Side-chain replacements in a nanobody against a RelE/ParE family toxin

The starting design is a 116-residue nanobody that sits against its target using all three CDR loops and part of its framework. The target is a RelE/ParE family toxin from a type II toxin-antitoxin system of Pseudomonadota. Every structure and outcome here is computed, not measured.

Target sequence: MTLEPVSGAAKRAFDKLPKDAKEDFAKALQDVMNGRTPSMDFNPLNDLGKGIKGVIELKINGSPAYRTVYVAKFNNKVYLLHAFTKTTNGVDKQAMSVVVKRYKEIPK

Starting nanobody: QVQLVESGGGLVRTGGSLRLSCAASGSISSSMPMKWYRQAPGLQREWIATISPEGPVNYASSVEGRFTGSRENEETVYLYLNNLEPEDTAVYYCEVIDLEEGIRYWGQGTQVTVSS

In silico complex, binder last:
């Protein structure tokens, strides 16, 4: 599989992360590209709307915490959907809205 | 639809070892990763290891070199805890994830207590 930001906006979101966070996420995304489980903590995201499945959130915990969101089930690619700094302990509704929008932009 | 039972916890002295087991039953498949977490009193649940049906086990840096995860089959995983310290005292949880459906299943946990 190859890695592809679903859009320029998705690429820019990832590029805004601190260098160390990007390096850690890139290593985990490389595992996913090779068909392996990520080398860091991850969770599936649910409740994103009808027909939206297979969305995975990579997690860097701490202060600050970071997230990168991908889908790896279309076109033999890992689609990067979003990346962000976690600003709350609960669901980041604005970030999830972005994930849903960009999921729908995946070429099928 | 998936039930998980952790076992093997107990009281052990500093420097001791334990083997934890996690047995899954129900609608489990080879595409579902199994994970270990722990939660000490007053702290957040901490990821320890991810064990997939295939490939290497991934570990949190806090336990790498001391803890070893292994998989016997699709339904059973182990966590070997070595060189235990009082800071390893926690309830240890097993999780199975249906990545496609986004469903996480948890067991009730097994207590590990490390005395000085």
């Amino acid at each position: 599989m190859t890695l592809e930001p679903v859009s320029g906006a998705a690429k820019r979101a990832f590029d805004k992360l601190p260098k160390d966070a990007k390096e850690d996420f890139a290593k985990a995304l490389q595992d996913v590209m090779n068909g392996r489980t990520p080398s860091m903590d991850f969770n599936p995201l649910n409740d994103l709307g009808k027909g939206i499945k297979g969305v995975i959130e990579l997690k860097i915990n701490g202060s600050p915490a970071y997230r990168t969101v991908y889908v790896a089930k279309f076109n033999n690619k890992v689609y990067l959907l979003h990346a962000f700094t976690k600003t709350t302990n609960g669901v980041d509704k604005q970030a999830m809205s972005v994930v849903v929008k960009r999921y729908k932009e995946i070429p099928k | 639809q998936v039930q998980l039972v952790e076992s093997g916890g107990g009281l052990v002295r500093t420097g001791g070892s334990l083997r934890l087991s996690c047995a899954a039953s129900g609608s489990i498949s080879s595409s579902m990763p199994m994970k270990w977490y722990r939660q000490a009193p007053g702290l957040q649940r901490e990821w320890i290891a991810t064990i997939s049906p295939e490939g290497p086990v991934n570990y949190a840096s806090s336990v790498e070199g001391r803890f070893t995860g292994s998989r016997e089959n699709e339904e059973t995983v182990y966590l070997y805890l070595n060189n235990l310290e009082p800071e390893d005292t926690a309830v240890y949880y097993c999780e199975v994830i249906d990545l496609e459906e986004g469903i996480r299943y948890w067991g009730q946990g097994t207590q590990v207590t490390v005395s000085s």

Numbering is sequential along each chain and follows no antibody scheme. The binder's Pro33, Lys35, Thr50 and Ile97 gather around target Phe42. Lys35 also hydrogen-bonds to that residue's backbone and forms a salt bridge with target Asp41, which the binder's framework meets through Tyr37 and Trp47. On one side, CDR2 touches target Thr37 and Ser39. On the other, CDR3 reaches target Asn43, Pro44, Asn46, Lys53 and Lys73. Each round makes one replacement in the parent, meaning the best design so far.

1. Q: What happens with serine in place of Gly102, in the binder's CDR3?

A: It scores about level with the starting design, which remains the parent. Glycine's backbone hydrogen-bonds to target Asn46, whereas serine rests against Asn46 and bonds to the backbone of target Gly54. The exchange appears to be an even one.

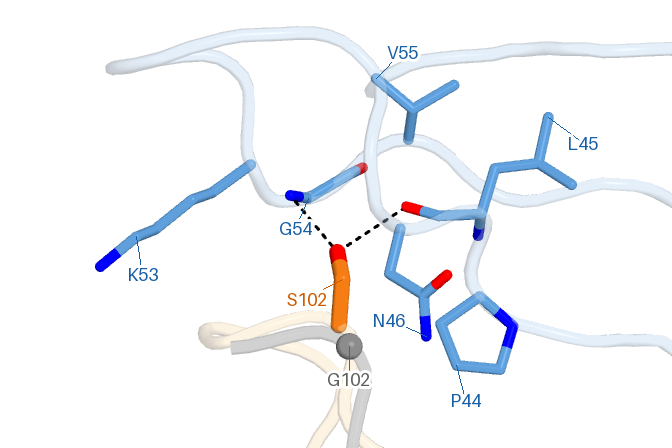
Serine (orange) in place of binder Gly102 (gray), with target residues in blue, including Asn46 and Gly54. Only one of the repeated predictions is pictured each time, with dashes for its possible hydrogen bonds; the text goes by what most predictions agree on, which may be fewer bonds.

2. Q: How does the binder fare with asparagine in place of Arg104, also in CDR3?

A: Predicted binding is stronger, and this design becomes the parent. Arginine lies against target Asn43 and Pro44 and hydrogen-bonds to Asn43. Asparagine keeps Pro44 and bonds to target Asn46 instead, so a short, neutral amide may suit this uncharged patch better. Nearby, binder Glu101 gains a backbone bond with target Gly54, while binder Gly102 loses its bond to Asn46. Farther off, target Thr37 gains contact with binder Pro33 and loses its hydrogen bond to binder Ser52.

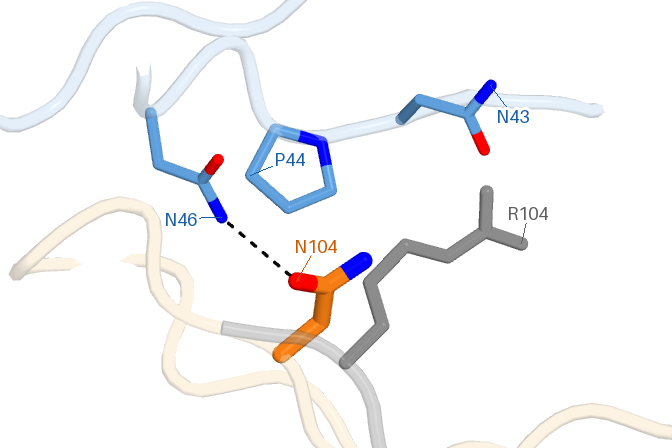
Asparagine in place of binder Arg104, with target Asn43, Pro44 and Asn46.

3. Q: What about serine in place of Pro53, in the binder's CDR2?

A: This comes out behind in the prediction and is dropped. Proline only grazes target Thr37, and serine makes no lasting contact, so the contacts explain little. Proline's ring may help hold the loop in shape.

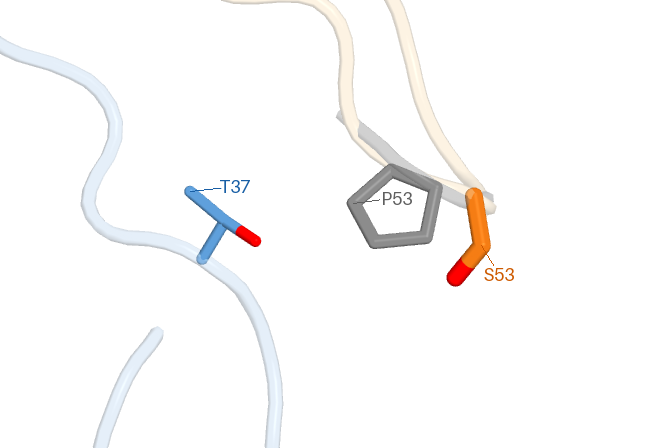
Serine in place of binder Pro53, with target Thr37.

4. Q: What follows from alanine in place of the binder's Asn104?

A: The design scores below the parent, so asparagine stays. Alanine still touches target Pro44, but its methyl group cannot hydrogen-bond to target Asn46. This suggests that asparagine offers a useful polar group as well as being smaller than arginine.

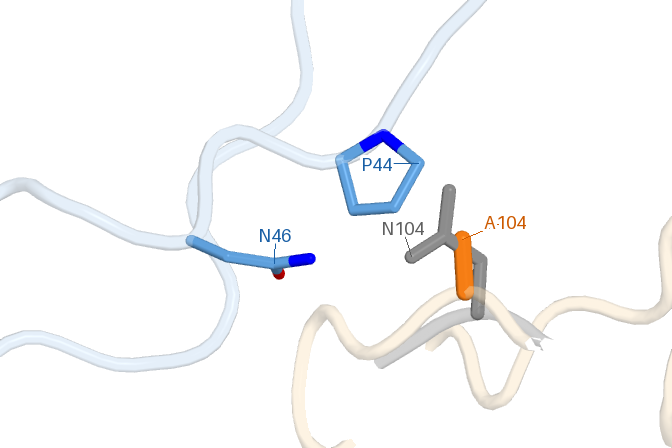
Alanine in place of binder Asn104, with target Pro44 and Asn46.

5. Q: How does glutamine in place of Asn58, in the binder's CDR2, compare?

A: Predicted binding is far weaker, and the parent stands. Both amides rest on target Ser39, but with glutamine, binder Thr50 loses contact with target Phe42. The longer, more flexible chain may fit poorly, though the contacts hardly account for so large a drop.

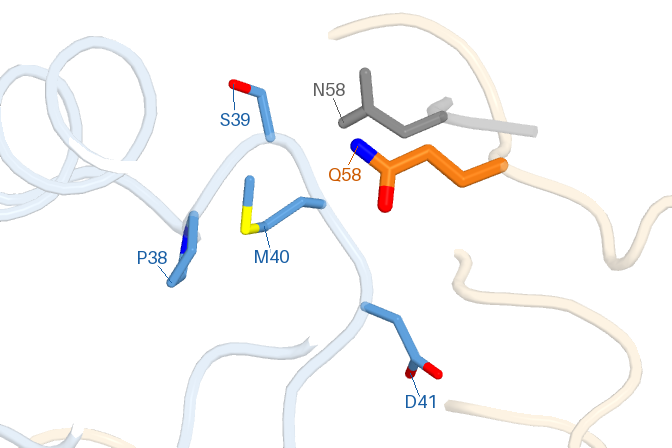
Glutamine in place of binder Asn58, with target Pro38 through Asp41.

6. Q: Suppose the binder's CDR2 has histidine in place of Ser52. What then?

A: It scores far below the parent and is set aside. Serine sits against target Thr37. Histidine keeps that contact and adds a hydrogen bond, while binder Pro53 and Leu99 also settle against Thr37 and binder Lys35 bonds to target Asn43. These gains do not explain the outcome; perhaps the ring is too bulky to fit without strain.

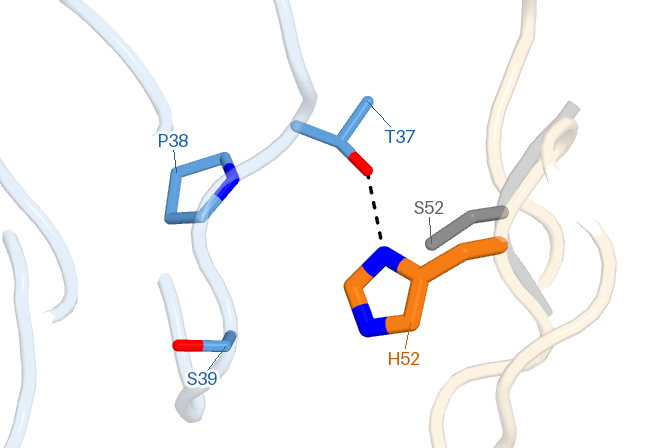
Histidine in place of binder Ser52, with target Thr37, Pro38 and Ser39.

7. Q: And tyrosine in place of the binder's Ser52?

A: This is far inferior by the score, so serine stays. Tyrosine still meets target Thr37, as binder Leu99 now does. However, binder Trp47, Thr50 and Asn58 lose their respective contacts with target Asp41, Phe42 and Ser39. A large ring here plausibly levers the neighboring surface away from the toxin.

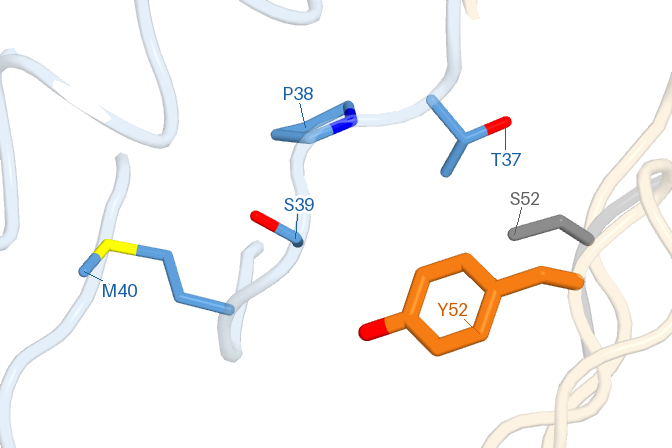
Tyrosine in place of binder Ser52, with target Thr37 through Met40.

8. Q: What does serine in place of binder Gly102 do in the current parent?

A: It comes out ahead in the prediction and is carried forward. In this parent glycine only brushes the target, whereas serine hydrogen-bonds to the backbone of target Gly54 and Val55. The backbone bond with Gly54 passes from binder Glu101 to Glu100, Glu101 settles against target Lys53, and binder Asn104 loses its bond to target Asn46. The same replacement makes little difference in round 1, and the parents differ only at position 104, so serine's value appears to depend on that neighbor.

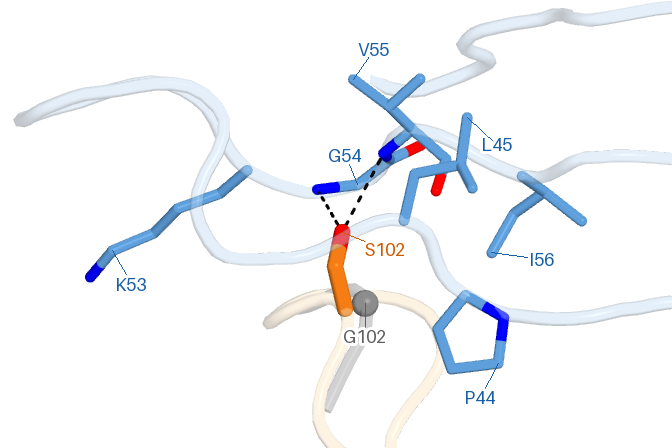
Serine in place of binder Gly102, with target residues including Lys53, Gly54 and Val55.

9. Q: What is the effect of isoleucine in place of Lys35, in the binder's CDR1?

A: Predicted binding is much weaker, and lysine is retained. Isoleucine can form neither the salt bridge to target Asp41 nor the side-chain hydrogen bond to the backbone of target Phe42, which it scarcely reaches. Binder Tyr37 picks up a bond to that backbone, but binder Pro33 and Thr50 come away from Phe42. Lysine's length and positive charge seem to anchor the center of the interface.

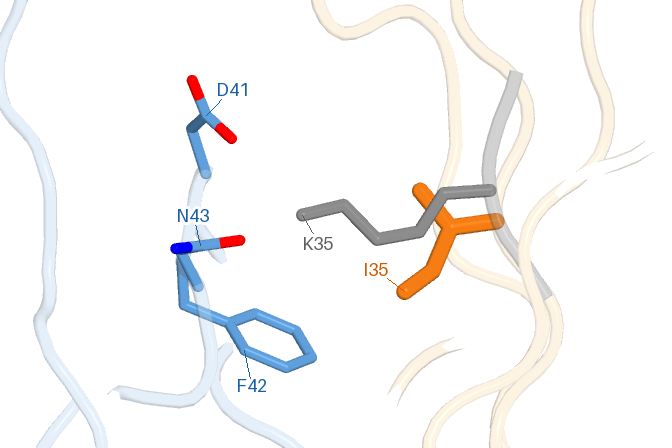
Isoleucine in place of binder Lys35, with target Asp41, Phe42 and Asn43.

10. Q: Where does proline in place of binder Ser52 leave the design?

A: It is about even by the score, and the parent is unchanged. Proline touches target Thr37 as serine does, suggesting that a compact residue fits here even without a hydroxyl. Binder Glu54 loses its contact with target Arg36 and its hydrogen bonds to Thr37, at no evident net cost.

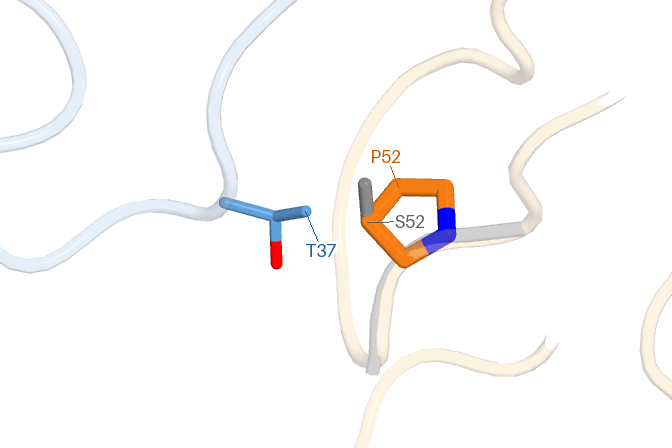
Proline in place of binder Ser52, with target Thr37.

11. Q: How about asparagine in place of the binder's Ser52?

A: It scores below the parent and is not kept. Asparagine adds a hydrogen bond to target Thr37, but binder Pro33 leaves target Phe42, and binder Glu54 loses target Arg36 and the Thr37 backbone. Size offers a consistent reading of this position: serine and proline fit, asparagine costs something, and aromatic rings cost much more.

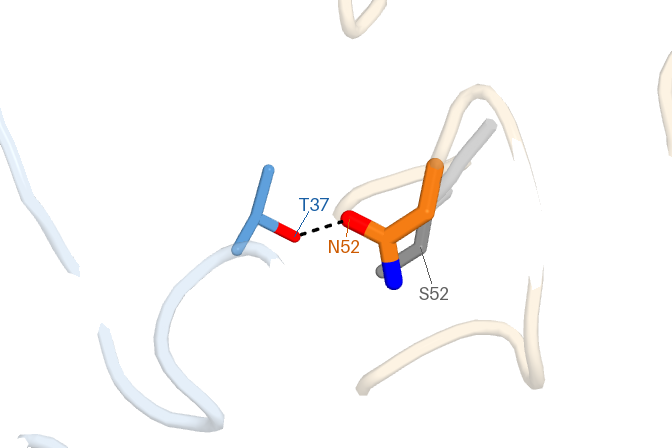
Asparagine in place of binder Ser52, with target Thr37.

12. Q: What comes of serine in place of Glu101, in the binder's CDR3?

A: The design falls behind in the prediction, so glutamate remains. Glutamate lies along target Lys53 and forms a salt bridge with it, while the short, neutral serine only skims Lys53 and target Gly54. Losing the charge pair is the likely cause, although binder Glu54 also loses contacts. Binder Asn104 regains its bond to target Asn46, apparently without making up the difference.

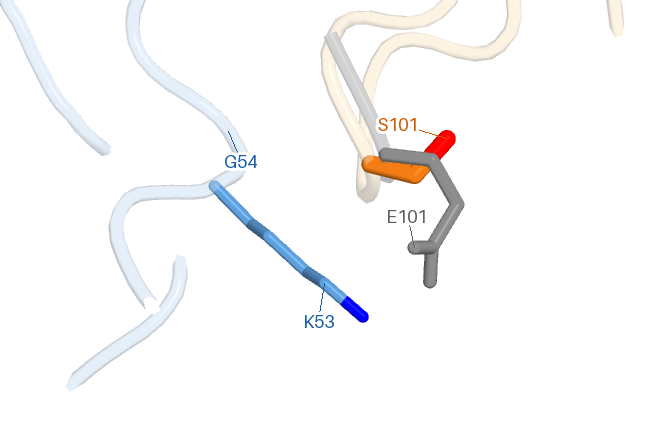
Serine in place of binder Glu101, with target Lys53 and Gly54.

13. Q: What happens with tyrosine in place of Asn58, in the binder's CDR2?

A: This scores above the parent and takes over that role. Tyrosine keeps the contact with target Ser39 and extends to target Pro38, and binder Asn104 again bonds to target Asn46. Aromatic rings often stack well on proline, which may be what both amides lack here. Binder Thr50 leaves target Phe42 just as it does with glutamine, so that loss alone is unlikely to explain round 5.

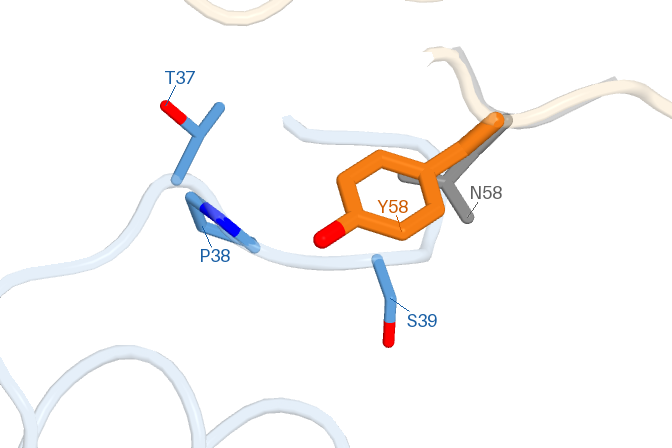
Tyrosine in place of binder Asn58, with target Thr37, Pro38 and Ser39.

14. Q: How does the binder fare with tyrosine in place of Leu99, in CDR3?

A: It is inferior by the score, and leucine stays. In this parent leucine sits on the hydrophobic target residues Phe42 and Ile56. Tyrosine keeps both and adds target Pro38, while binder Ser102 gives up contacts with target Pro44, Leu45 and Gly54 and bonds to the backbone of target Val55. A rigid ring with a polar tip may suit this greasy patch less well.

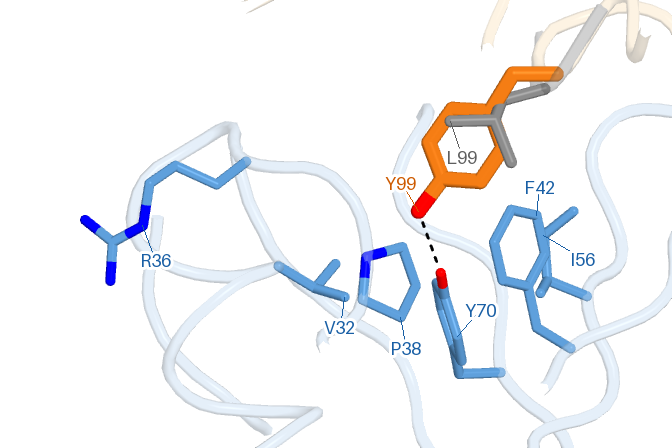
Tyrosine in place of binder Leu99, with target residues including Pro38, Phe42 and Ile56.

15. Q: And methionine in place of the binder's Leu99?

A: Predicted binding is essentially unchanged, so the parent is retained. Methionine covers target Phe42 and Ile56 and, like tyrosine, reaches target Pro38. Its flexible, nonpolar chain seems to be accommodated, but the extra reach brings no clear benefit.

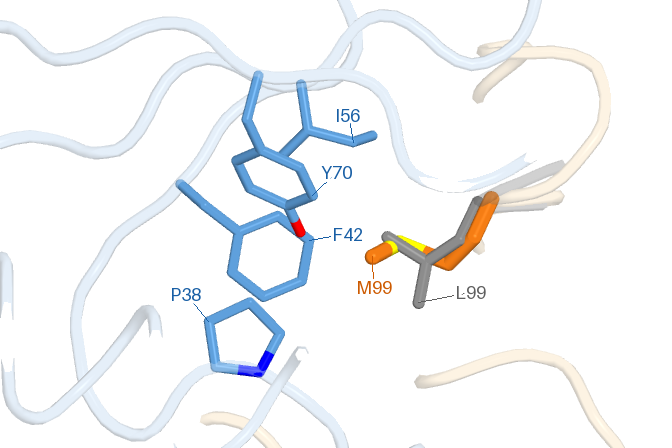
Methionine in place of binder Leu99, with target Pro38, Phe42, Ile56 and Tyr70.

16. Q: What does phenylalanine in place of Glu54 do in the binder's CDR2?

A: Predicted binding is weaker, and the replacement is dropped. Glutamate rests on target Arg36 and Thr37 and hydrogen-bonds to both the backbone and side chain of Thr37. Phenylalanine finds no stable partner, and binder Ser52 also comes off Thr37. A polar residue seems preferable here, though round 10 warns against attributing everything to glutamate's hydrogen bonds.

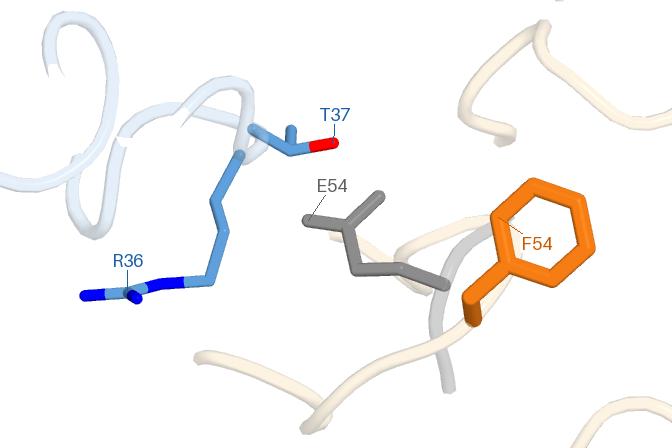
Phenylalanine in place of binder Glu54, with target Arg36 and Thr37.

17. Q: How does isoleucine in place of the binder's Leu99 compare?

A: The two come out roughly tied in the prediction, and leucine is kept. Isoleucine preserves the nonpolar contact with target Phe42 and Ile56. Binder Ser102 loses the same contacts as in round 14, which suggests that the penalty there owes more to tyrosine itself than to those losses.

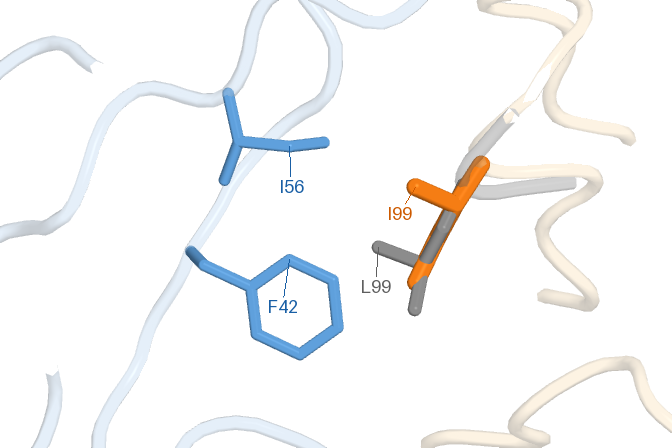
Isoleucine in place of binder Leu99, with target Phe42 and Ile56.

18. Q: Suppose the binder's CDR3 has proline in place of Ser102. What then?

A: It comes out far behind in the prediction, so serine stays. In this parent serine touches target Pro44 and Gly54 and hydrogen-bonds to the backbone of target Leu45 and Gly54. Proline keeps the packing and adds target Ile56, but makes neither bond. Binder Leu99 loses Ile56, binder Glu100 loses its backbone bond with Gly54, and binder Glu101 no longer lies along target Lys53. The ring probably distorts the loop as well as removing hydrogen-bond donors.

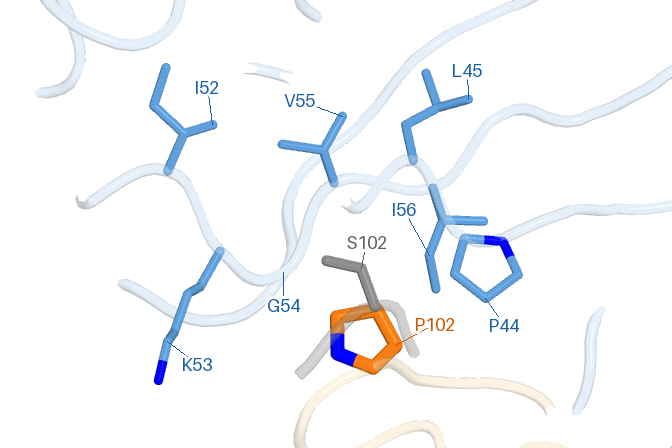
Proline in place of binder Ser102, with target residues including Pro44, Leu45, Gly54 and Ile56.

19. Q: What about histidine in place of the binder's Ser102?

A: The design scores far below the parent and is not kept. Histidine touches target Gly54 and bonds through its own backbone to target Asn46, but serine's bonds to the target backbone are gone. Binder Leu99 leaves target Phe42 and Ile56, and binder Glu100 loses its bond with Gly54. The bulkier side chain seems to keep CDR3 from seating closely.

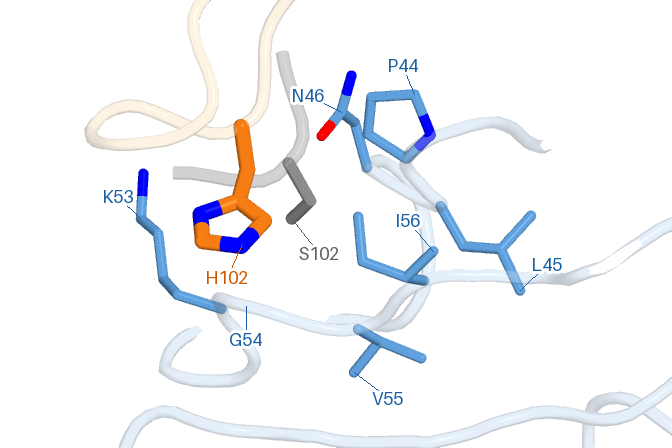
Histidine in place of binder Ser102, with target residues including Leu45, Asn46 and Gly54.

The best design overall comes from round 13. It carries asparagine in place of Arg104, serine in place of Gly102 and tyrosine in place of Asn58. It scores far above the starting design, and its interface is predicted with confidence.

Final nanobody: QVQLVESGGGLVRTGGSLRLSCAASGSISSSMPMKWYRQAPGLQREWIATISPEGPVYYASSVEGRFTGSRENEETVYLYLNNLEPEDTAVYYCEVIDLEESINYWGQGTQVTVSS

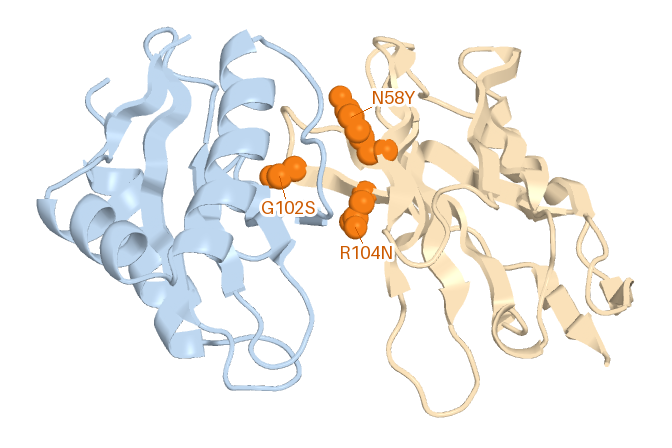
The whole final complex, with the target pale blue, the binder pale orange and side chains that differ from the start as orange spheres.

What does this target want from a binder? At the center, the predictions favor lysine at binder position 35, pairing with target Asp41 and bonding to the backbone of target Phe42. The binder's Pro33, Tyr37, Trp47 and Ile97 surround this core, though no round tests them. Binder position 99 does best with a nonpolar, nonaromatic side chain over target Phe42 and Ile56; leucine, methionine and isoleucine score alike.

Elsewhere in CDR3, the predictions favor glutamate at 101 opposite target Lys53, asparagine at 104 beside target Pro44 and Asn46 and, together with that asparagine, serine at 102 to bond with the target backbone. In CDR2 they favor a compact residue at 52, proline at 53, glutamate at 54 beside target Arg36 and Thr37, and tyrosine at 58 over target Pro38 and Ser39.

In the binder, they disfavor removing the charged side chains at 35 and 101, aromatic rings at 52, 54 and 99, glutamine at 58, and proline or histidine at 102. Where space appears tight, as at position 52, they favor a small side chain even when a larger one adds a hydrogen bond.